How does an antibody grip a surface where greasy side chains lie among charges of both signs? This largely helical site on a YdhG-like domain-containing protein from Vibrio poses that problem: covering hydrocarbon is generally favorable, but stripping water from a charge has a cost.

Target: MQYDLDVRSDHKTLFLLIRRILIEDFKLLETRKQRITSYSTPNGGVCHMRTTKSGVDIGFLKGIHMIDTYNKLTGTGKVMRVLSIKDAELKIIIHYLSQAIKISTTTR

Starting antibody Fv: VH: QVQLVQSGAEVKKPGASVKVSCKASGYGATVSYIHWVRQAPGQGLEWMGRIILEADLTKYAPRLQDRVTMTRDTSTSTVYMELSSLRSEDTAVYYCARDDIYTHSYMAYWGQGTTVTVSS VL: DVVMTQSPLSLPVTLGQPASISCKSSQSLLDRNGEITLNWFQQRPGQSPRRLIYEVSNRASGVPDRFSGSGSGTDFTLKISRVEAEDVGVYYCMQALQGLPTFGQGTRLEIK

The structures and binding outcomes here are computational predictions, and none has been measured. Antibody residues are marked VH or VL, and unmarked residues belong to the target. Numbering runs sequentially along each chain. Each variant is built on and compared with the current lead, initially the starting Fv.

Problem 1. VH H104, in CDR-H3, rests against target L16. What does the swap VH H104Q do?

Solution. It brings a large predicted gain and becomes the current lead. Glutamine also rests against L16, so the contacts alone do not explain the difference. Its flexible amide may fit more easily than a rigid ring.

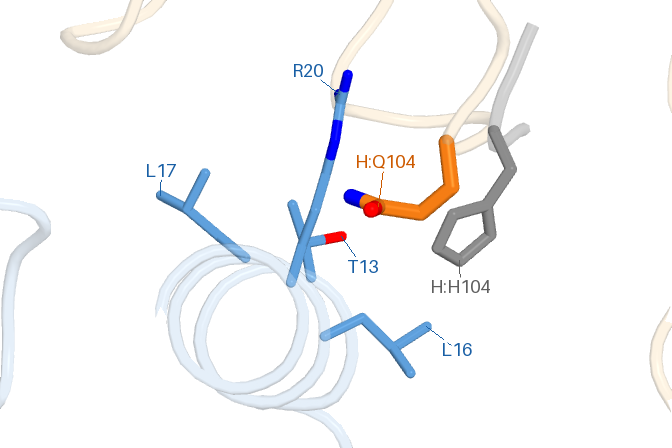
VH H104Q, with the old side chain gray, the new one orange, and target T13, L16, L17 and R20 blue. Here and below, any dashes link polar atoms that lie close in one sampled model; the discussion ignores those that don't recur across predictions.

Problem 2. VH A55, in CDR-H2, only grazes I94. How does VH A55L fare?

Solution. The swap is predicted to be harmful. Leucine reaches L90, K91 and I94, but accommodating its bulk may cost more than those contacts return.

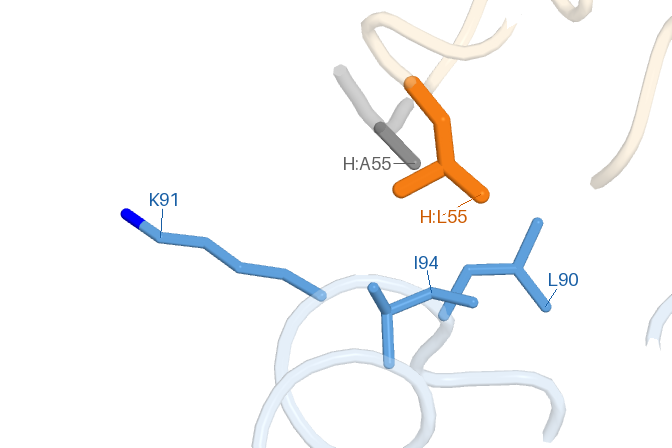
VH A55L beside target L90, K91 and I94.

Problem 3. The ring of VH Y33, in CDR-H1, lies against L17 and R20. What follows from VH Y33E?

Solution. A large predicted loss follows, with no reliable bound arrangement. Glutamate could in principle pair with arginine, but probably cannot replace the ring's broad packing surface.

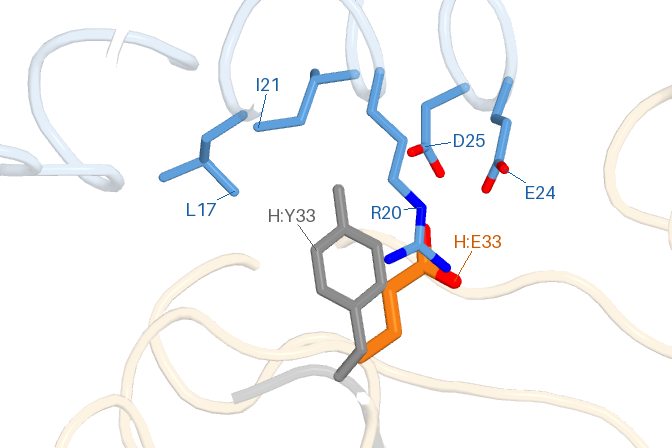
VH Y33E, overlaid on the earlier pose, with target L17, R20 and D25.

Problem 4. VH I52 in CDR-H2 brushes I21, D25 and L90, while VH Y106 in CDR-H3 leans on R20 and hydrogen-bonds to E24. What happens with VH I52A plus VH Y106W?

Solution. The pair is predicted to be very harmful, and its placement is uncertain. Alanine removes hydrophobic bulk and tryptophan lacks tyrosine's hydroxyl, so either could be responsible.

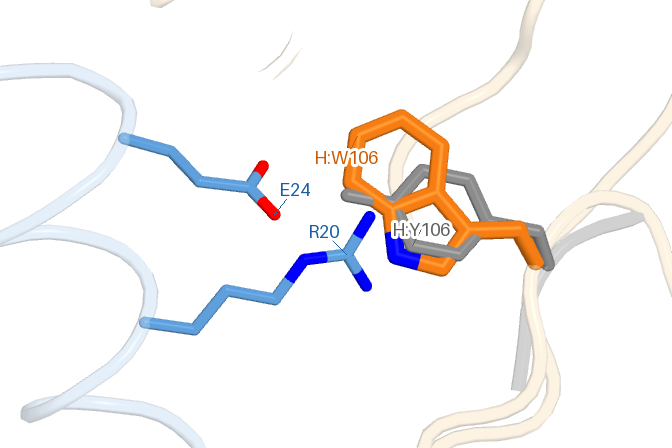
VH Y106W, overlaid on the earlier pose, with target R20 and E24.

Problem 5. VH R50, in CDR-H2, forms salt bridges with E24 and D25. What is the effect of VH R50Q?

Solution. The predicted loss is large. Glutamine hardly reaches D25, and VH Y102 leaves T13. New contacts from VH V31 to A88 and VH Y33 to D25 apparently cannot replace a positive charge facing two acids.

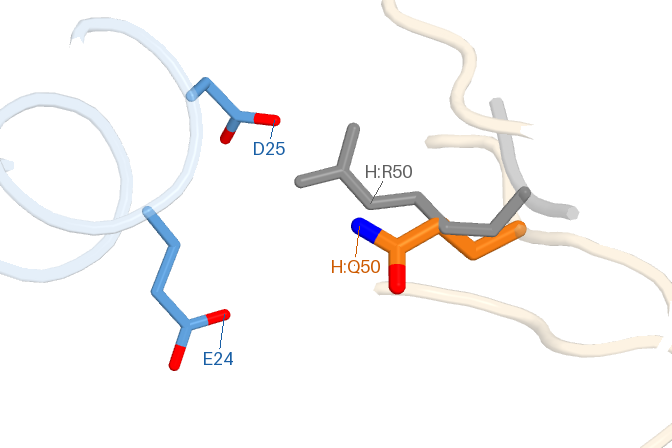
VH R50Q opposite target E24 and D25.

Problem 6. VH Q104 sits against L16. How does VH Q104G compare?

Solution. This is a predicted loss. Glycine keeps no lasting contact with the target, suggesting that the side chain's packing matters. It may also loosen the loop.

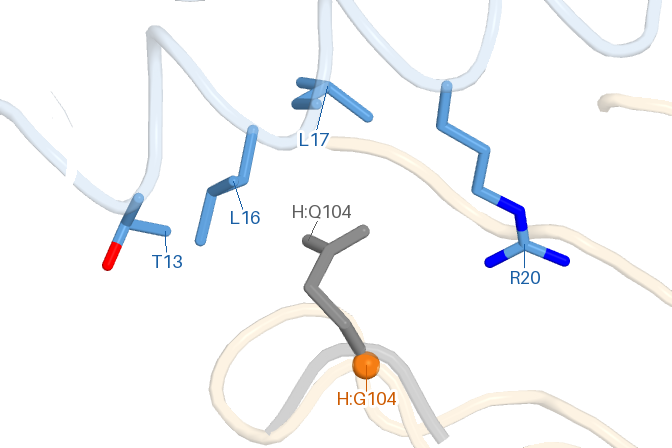
VH Q104G with target T13, L16, L17 and R20.

Problem 7. VL N33, in CDR-L1, hydrogen-bonds to E30 and touches target R32. What does VL N33Q change?

Solution. Predicted binding is about the same, so the current lead stays. The longer amide rests on E30 without the hydrogen bond, which suggests that bond is dispensable or offset by packing.

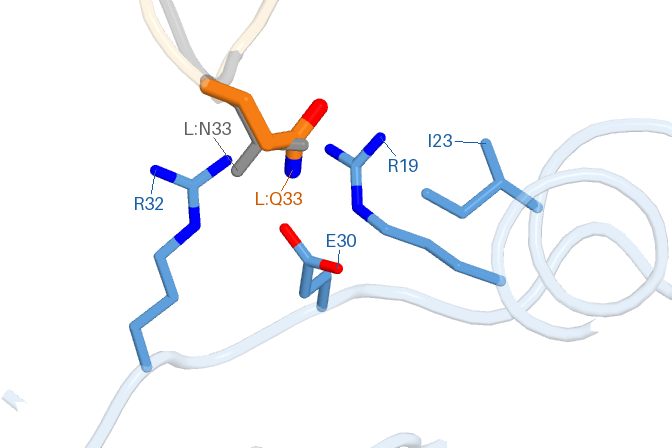
VL N33Q near target R19, I23, E30 and R32.

Problem 8. VH H35 in CDR-H1 skims R20, and VH I101 in CDR-H3 presses on T13. What comes of VH H35Y with VH I101T?

Solution. Together they give a large predicted loss. The tyrosine hydrogen-bonds to R20, but the threonine has no steady partner. VH R50 also loses E24, VH Q104 loses L16, and VL N33 loses its bond to E30. Such scattered changes suggest a shifted interface, though neither swap can be singled out.

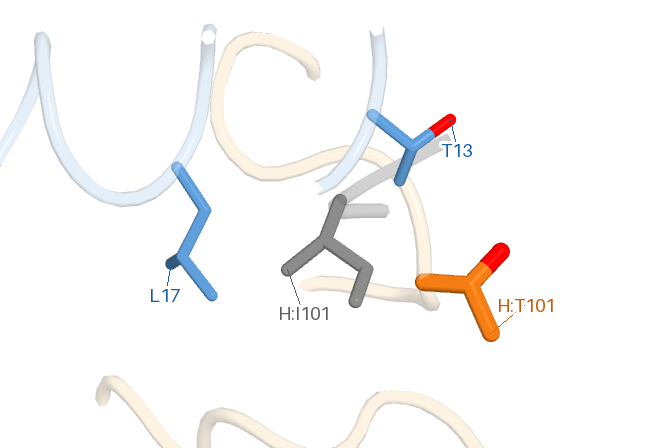
VH I101T beside target T13 and L17.

Problem 9. VH H35 has only that glancing contact with R20. What about VH H35D alone?

Solution. It is predicted to be very harmful, and no dependable complex emerges. An acid near arginine sounds attractive, but this position usually faces the antibody's interior, where a charge may be costly to bury.

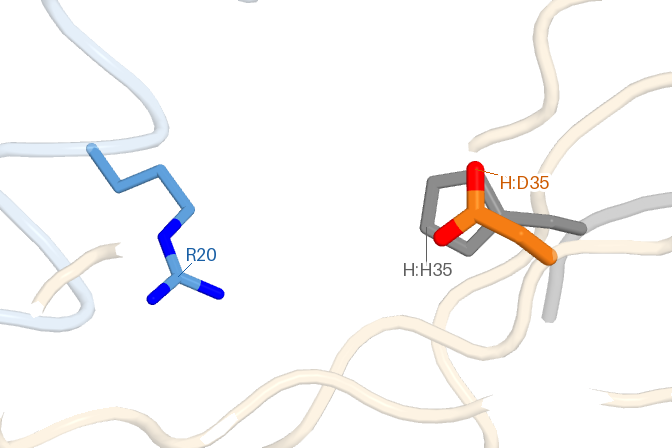
VH H35D with target R20.

Problem 10. VH D99 in CDR-H3 makes a salt bridge with R20, and VL G99 in CDR-L3 just reaches E24. How do VH D99Q and VL G99H fare together?

Solution. The result is a large predicted loss, with the binding geometry unresolved. Neutralizing the partner of R20 is a plausible cause, as is crowding by the histidine.

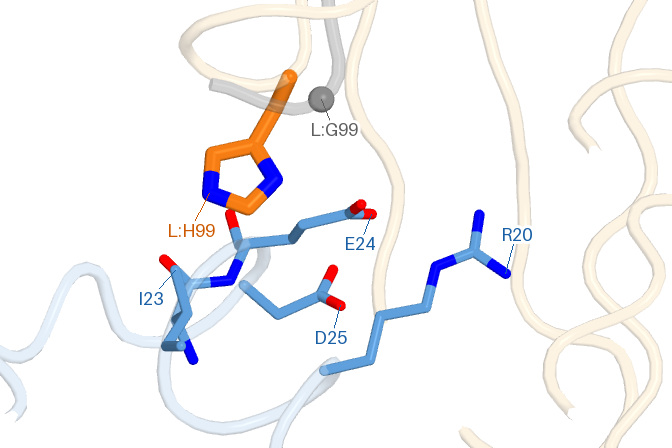
VL G99H, overlaid on the earlier pose, with target R20, I23, E24 and D25.

Problem 11. VH V31 in CDR-H1 nestles against L17 and L90, while VH S105 in CDR-H3 has no consistent target contact. What do VH V31T and VH S105T do?

Solution. They are predicted to be helpful, and both enter the current lead. VH T31 meets A88 and L90, while VH T105 still lacks a steady partner. VH Y33 gains a hydrogen bond to D25, VH L57 reaches I21 and VH Q104 reaches L17, although VH Y102 leaves T13. The loops may seat better, but the credit cannot be divided.

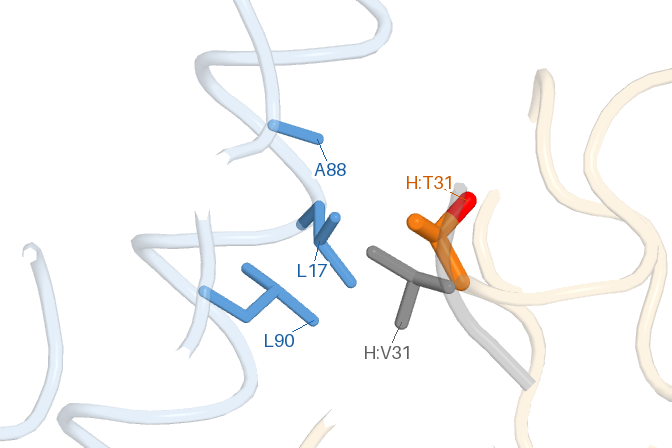
VH V31T among target L17, A88 and L90.

Problem 12. VH Q104 now lies against L16, L17 and R20, hydrogen-bonding to the last. VL N33 lightly touches target R19, I23, E30 and R32. What results from VH Q104W plus VL N33M?

Solution. A large loss is predicted, and the complex cannot be placed with confidence. Tryptophan may be too bulky against the helix, though methionine could contribute too.

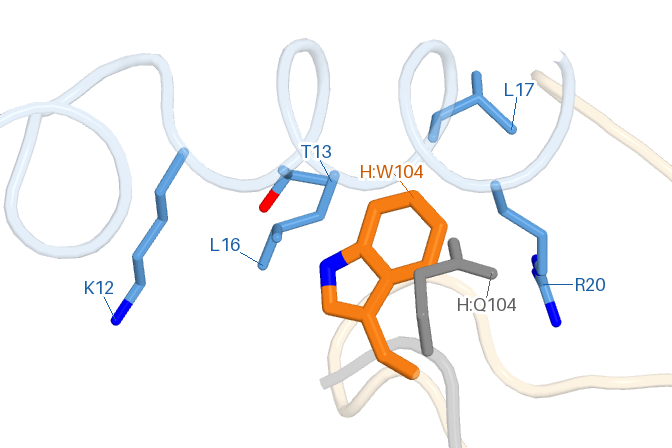
VH Q104W with target L16, L17 and R20.

Problem 13. VH E54 in CDR-H2 skirts A88, E89, L90 and K91, and VH Y106 still engages R20 and E24. How does VH E54R with VH Y106D compare?

Solution. The combination is predicted to be harmful, even though the arginine hydrogen-bonds to the A88 backbone and the aspartate forms a salt bridge with R20. Losing tyrosine's ring and its bond to E24 may outweigh both, but neither swap is tested alone.

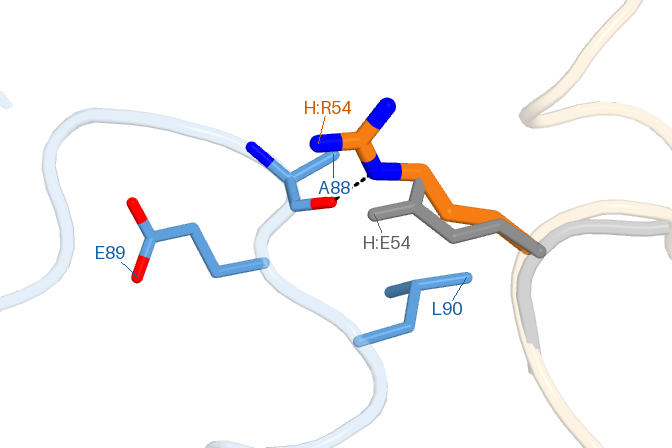
VH E54R near target A88, E89 and L90.

Problem 14. VH T31 contacts A88 and L90. What happens with VH T31L?

Solution. The swap is predicted to be harmless but offers no clear gain, so threonine stays. Leucine touches the same residues, suggesting that the hydroxyl is not essential.

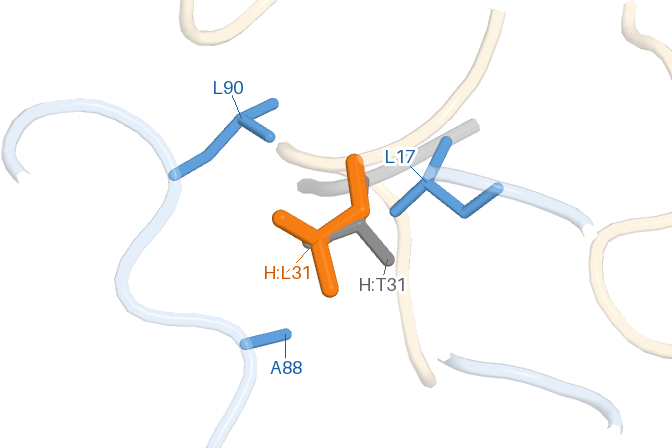
VH T31L among target L17, A88 and L90.

Problem 15. VH Y33 now rests on R20 and hydrogen-bonds to D25. What does VH Y33D do?

Solution. It causes a large predicted loss and leaves no trustworthy pose. As with glutamate, the likely trouble is removing the ring while placing a negative charge near D25.

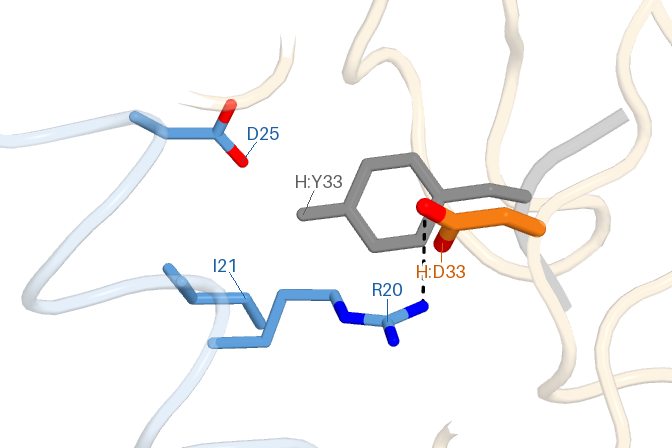
VH Y33D beside target R20, I21 and D25.

Problem 16. VH L57, in CDR-H2, fits against I21, D25 and I94. How does VH L57Y fare?

Solution. Tyrosine is predicted to be very harmful. It keeps D25 but loses both isoleucines, probably because a long, flat ring fits this hydrophobic patch less well than branched leucine.

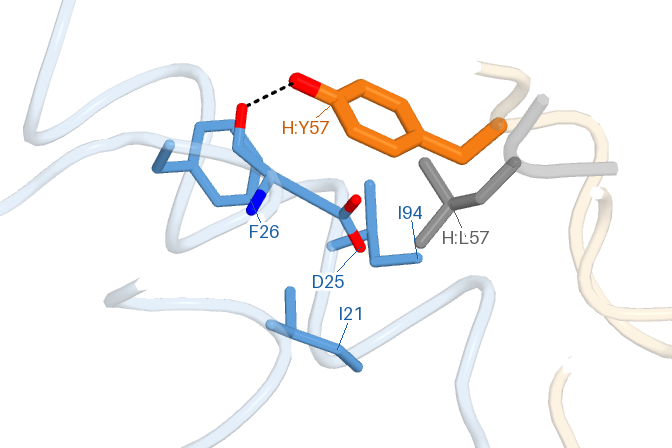
VH L57Y with target I21, D25, F26 and I94.

Problem 17. VH E54 makes only faint contact with the stretch from A88 to K91. What is the effect of VH E54G?

Solution. A predicted gain makes this variant the current lead. Glycine merely grazes L90, and VH I101 loses T13, so added contact is not the explanation. Removing an acid near E89 may ease repulsion, or glycine may let the loop turn more comfortably.

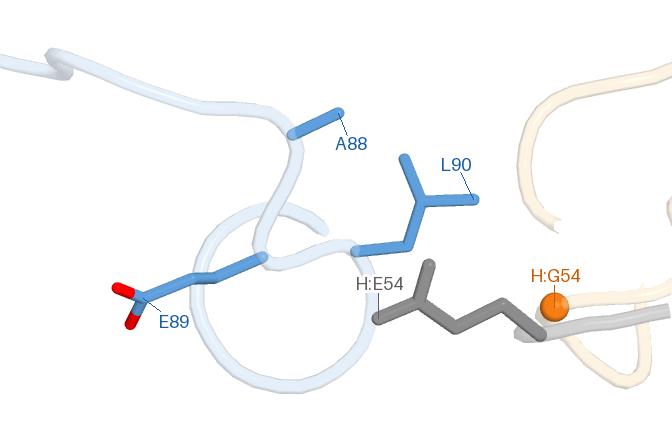
VH E54G near target A88, E89 and L90.

Problem 18. VH D99 pairs its charge with R20. What follows from VH D99E?

Solution. A loss is predicted, and aspartate stays. The salt bridge survives, but VH Q104 loses its hydrogen bond to R20. The extra methylene may nudge the arginine out of position.

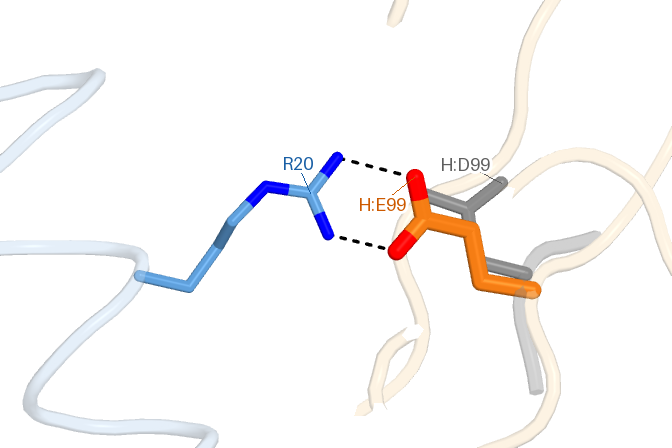
VH D99E opposite target R20.

The best design overall is variant 17, which carries VH V31T, VH E54G, VH H104Q and VH S105T. It shows a large predicted gain over the start, and its interface is modelled with confidence.

Final Fv: VH: QVQLVQSGAEVKKPGASVKVSCKASGYGATTSYIHWVRQAPGQGLEWMGRIILGADLTKYAPRLQDRVTMTRDTSTSTVYMELSSLRSEDTAVYYCARDDIYTQTYMAYWGQGTTVTVSS VL: DVVMTQSPLSLPVTLGQPASISCKSSQSLLDRNGEITLNWFQQRPGQSPRRLIYEVSNRASGVPDRFSGSGSGTDFTLKISRVEAEDVGVYYCMQALQGLPTFGQGTRLEIK

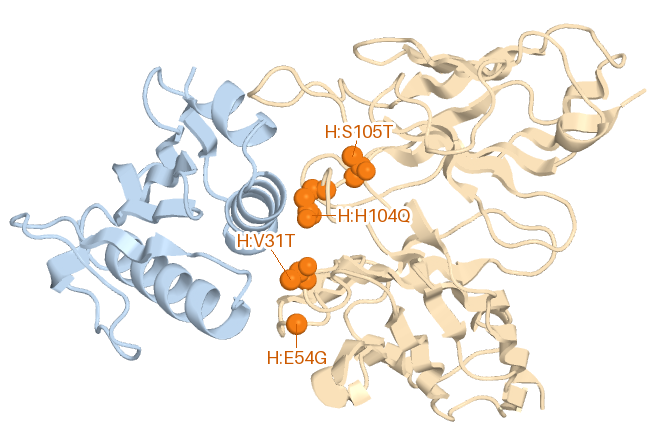
The final complex, with the target pale blue, the antibody pale orange and side chains that differ from the start as orange spheres.

The predictions favor a binder that surrounds target R20 with a short acid at VH 99, tyrosines at VH 33 and VH 106, and glutamine at VH 104. Arginine at VH 50 pairs with E24 and D25, which also accept the tyrosines' hydrogen bonds. The hydrophobic patch of I21, L90 and I94 suits aliphatic side chains: VH I52, a small VH A55 and VH L57. Further contacts, never varied here, join VH K59 to the E24 backbone, VL R32 to L29, and VL E35 to target R19 and R32.

Glycine is favored at VH 54, while VH 31 and VL 33 allow some latitude. The predictions argue against acids at VH 33 or VH 35, a neutral VH 50, extra bulk at VH 55 or VH 57, a longer acid at VH 99, and removing the side chain at VH 104.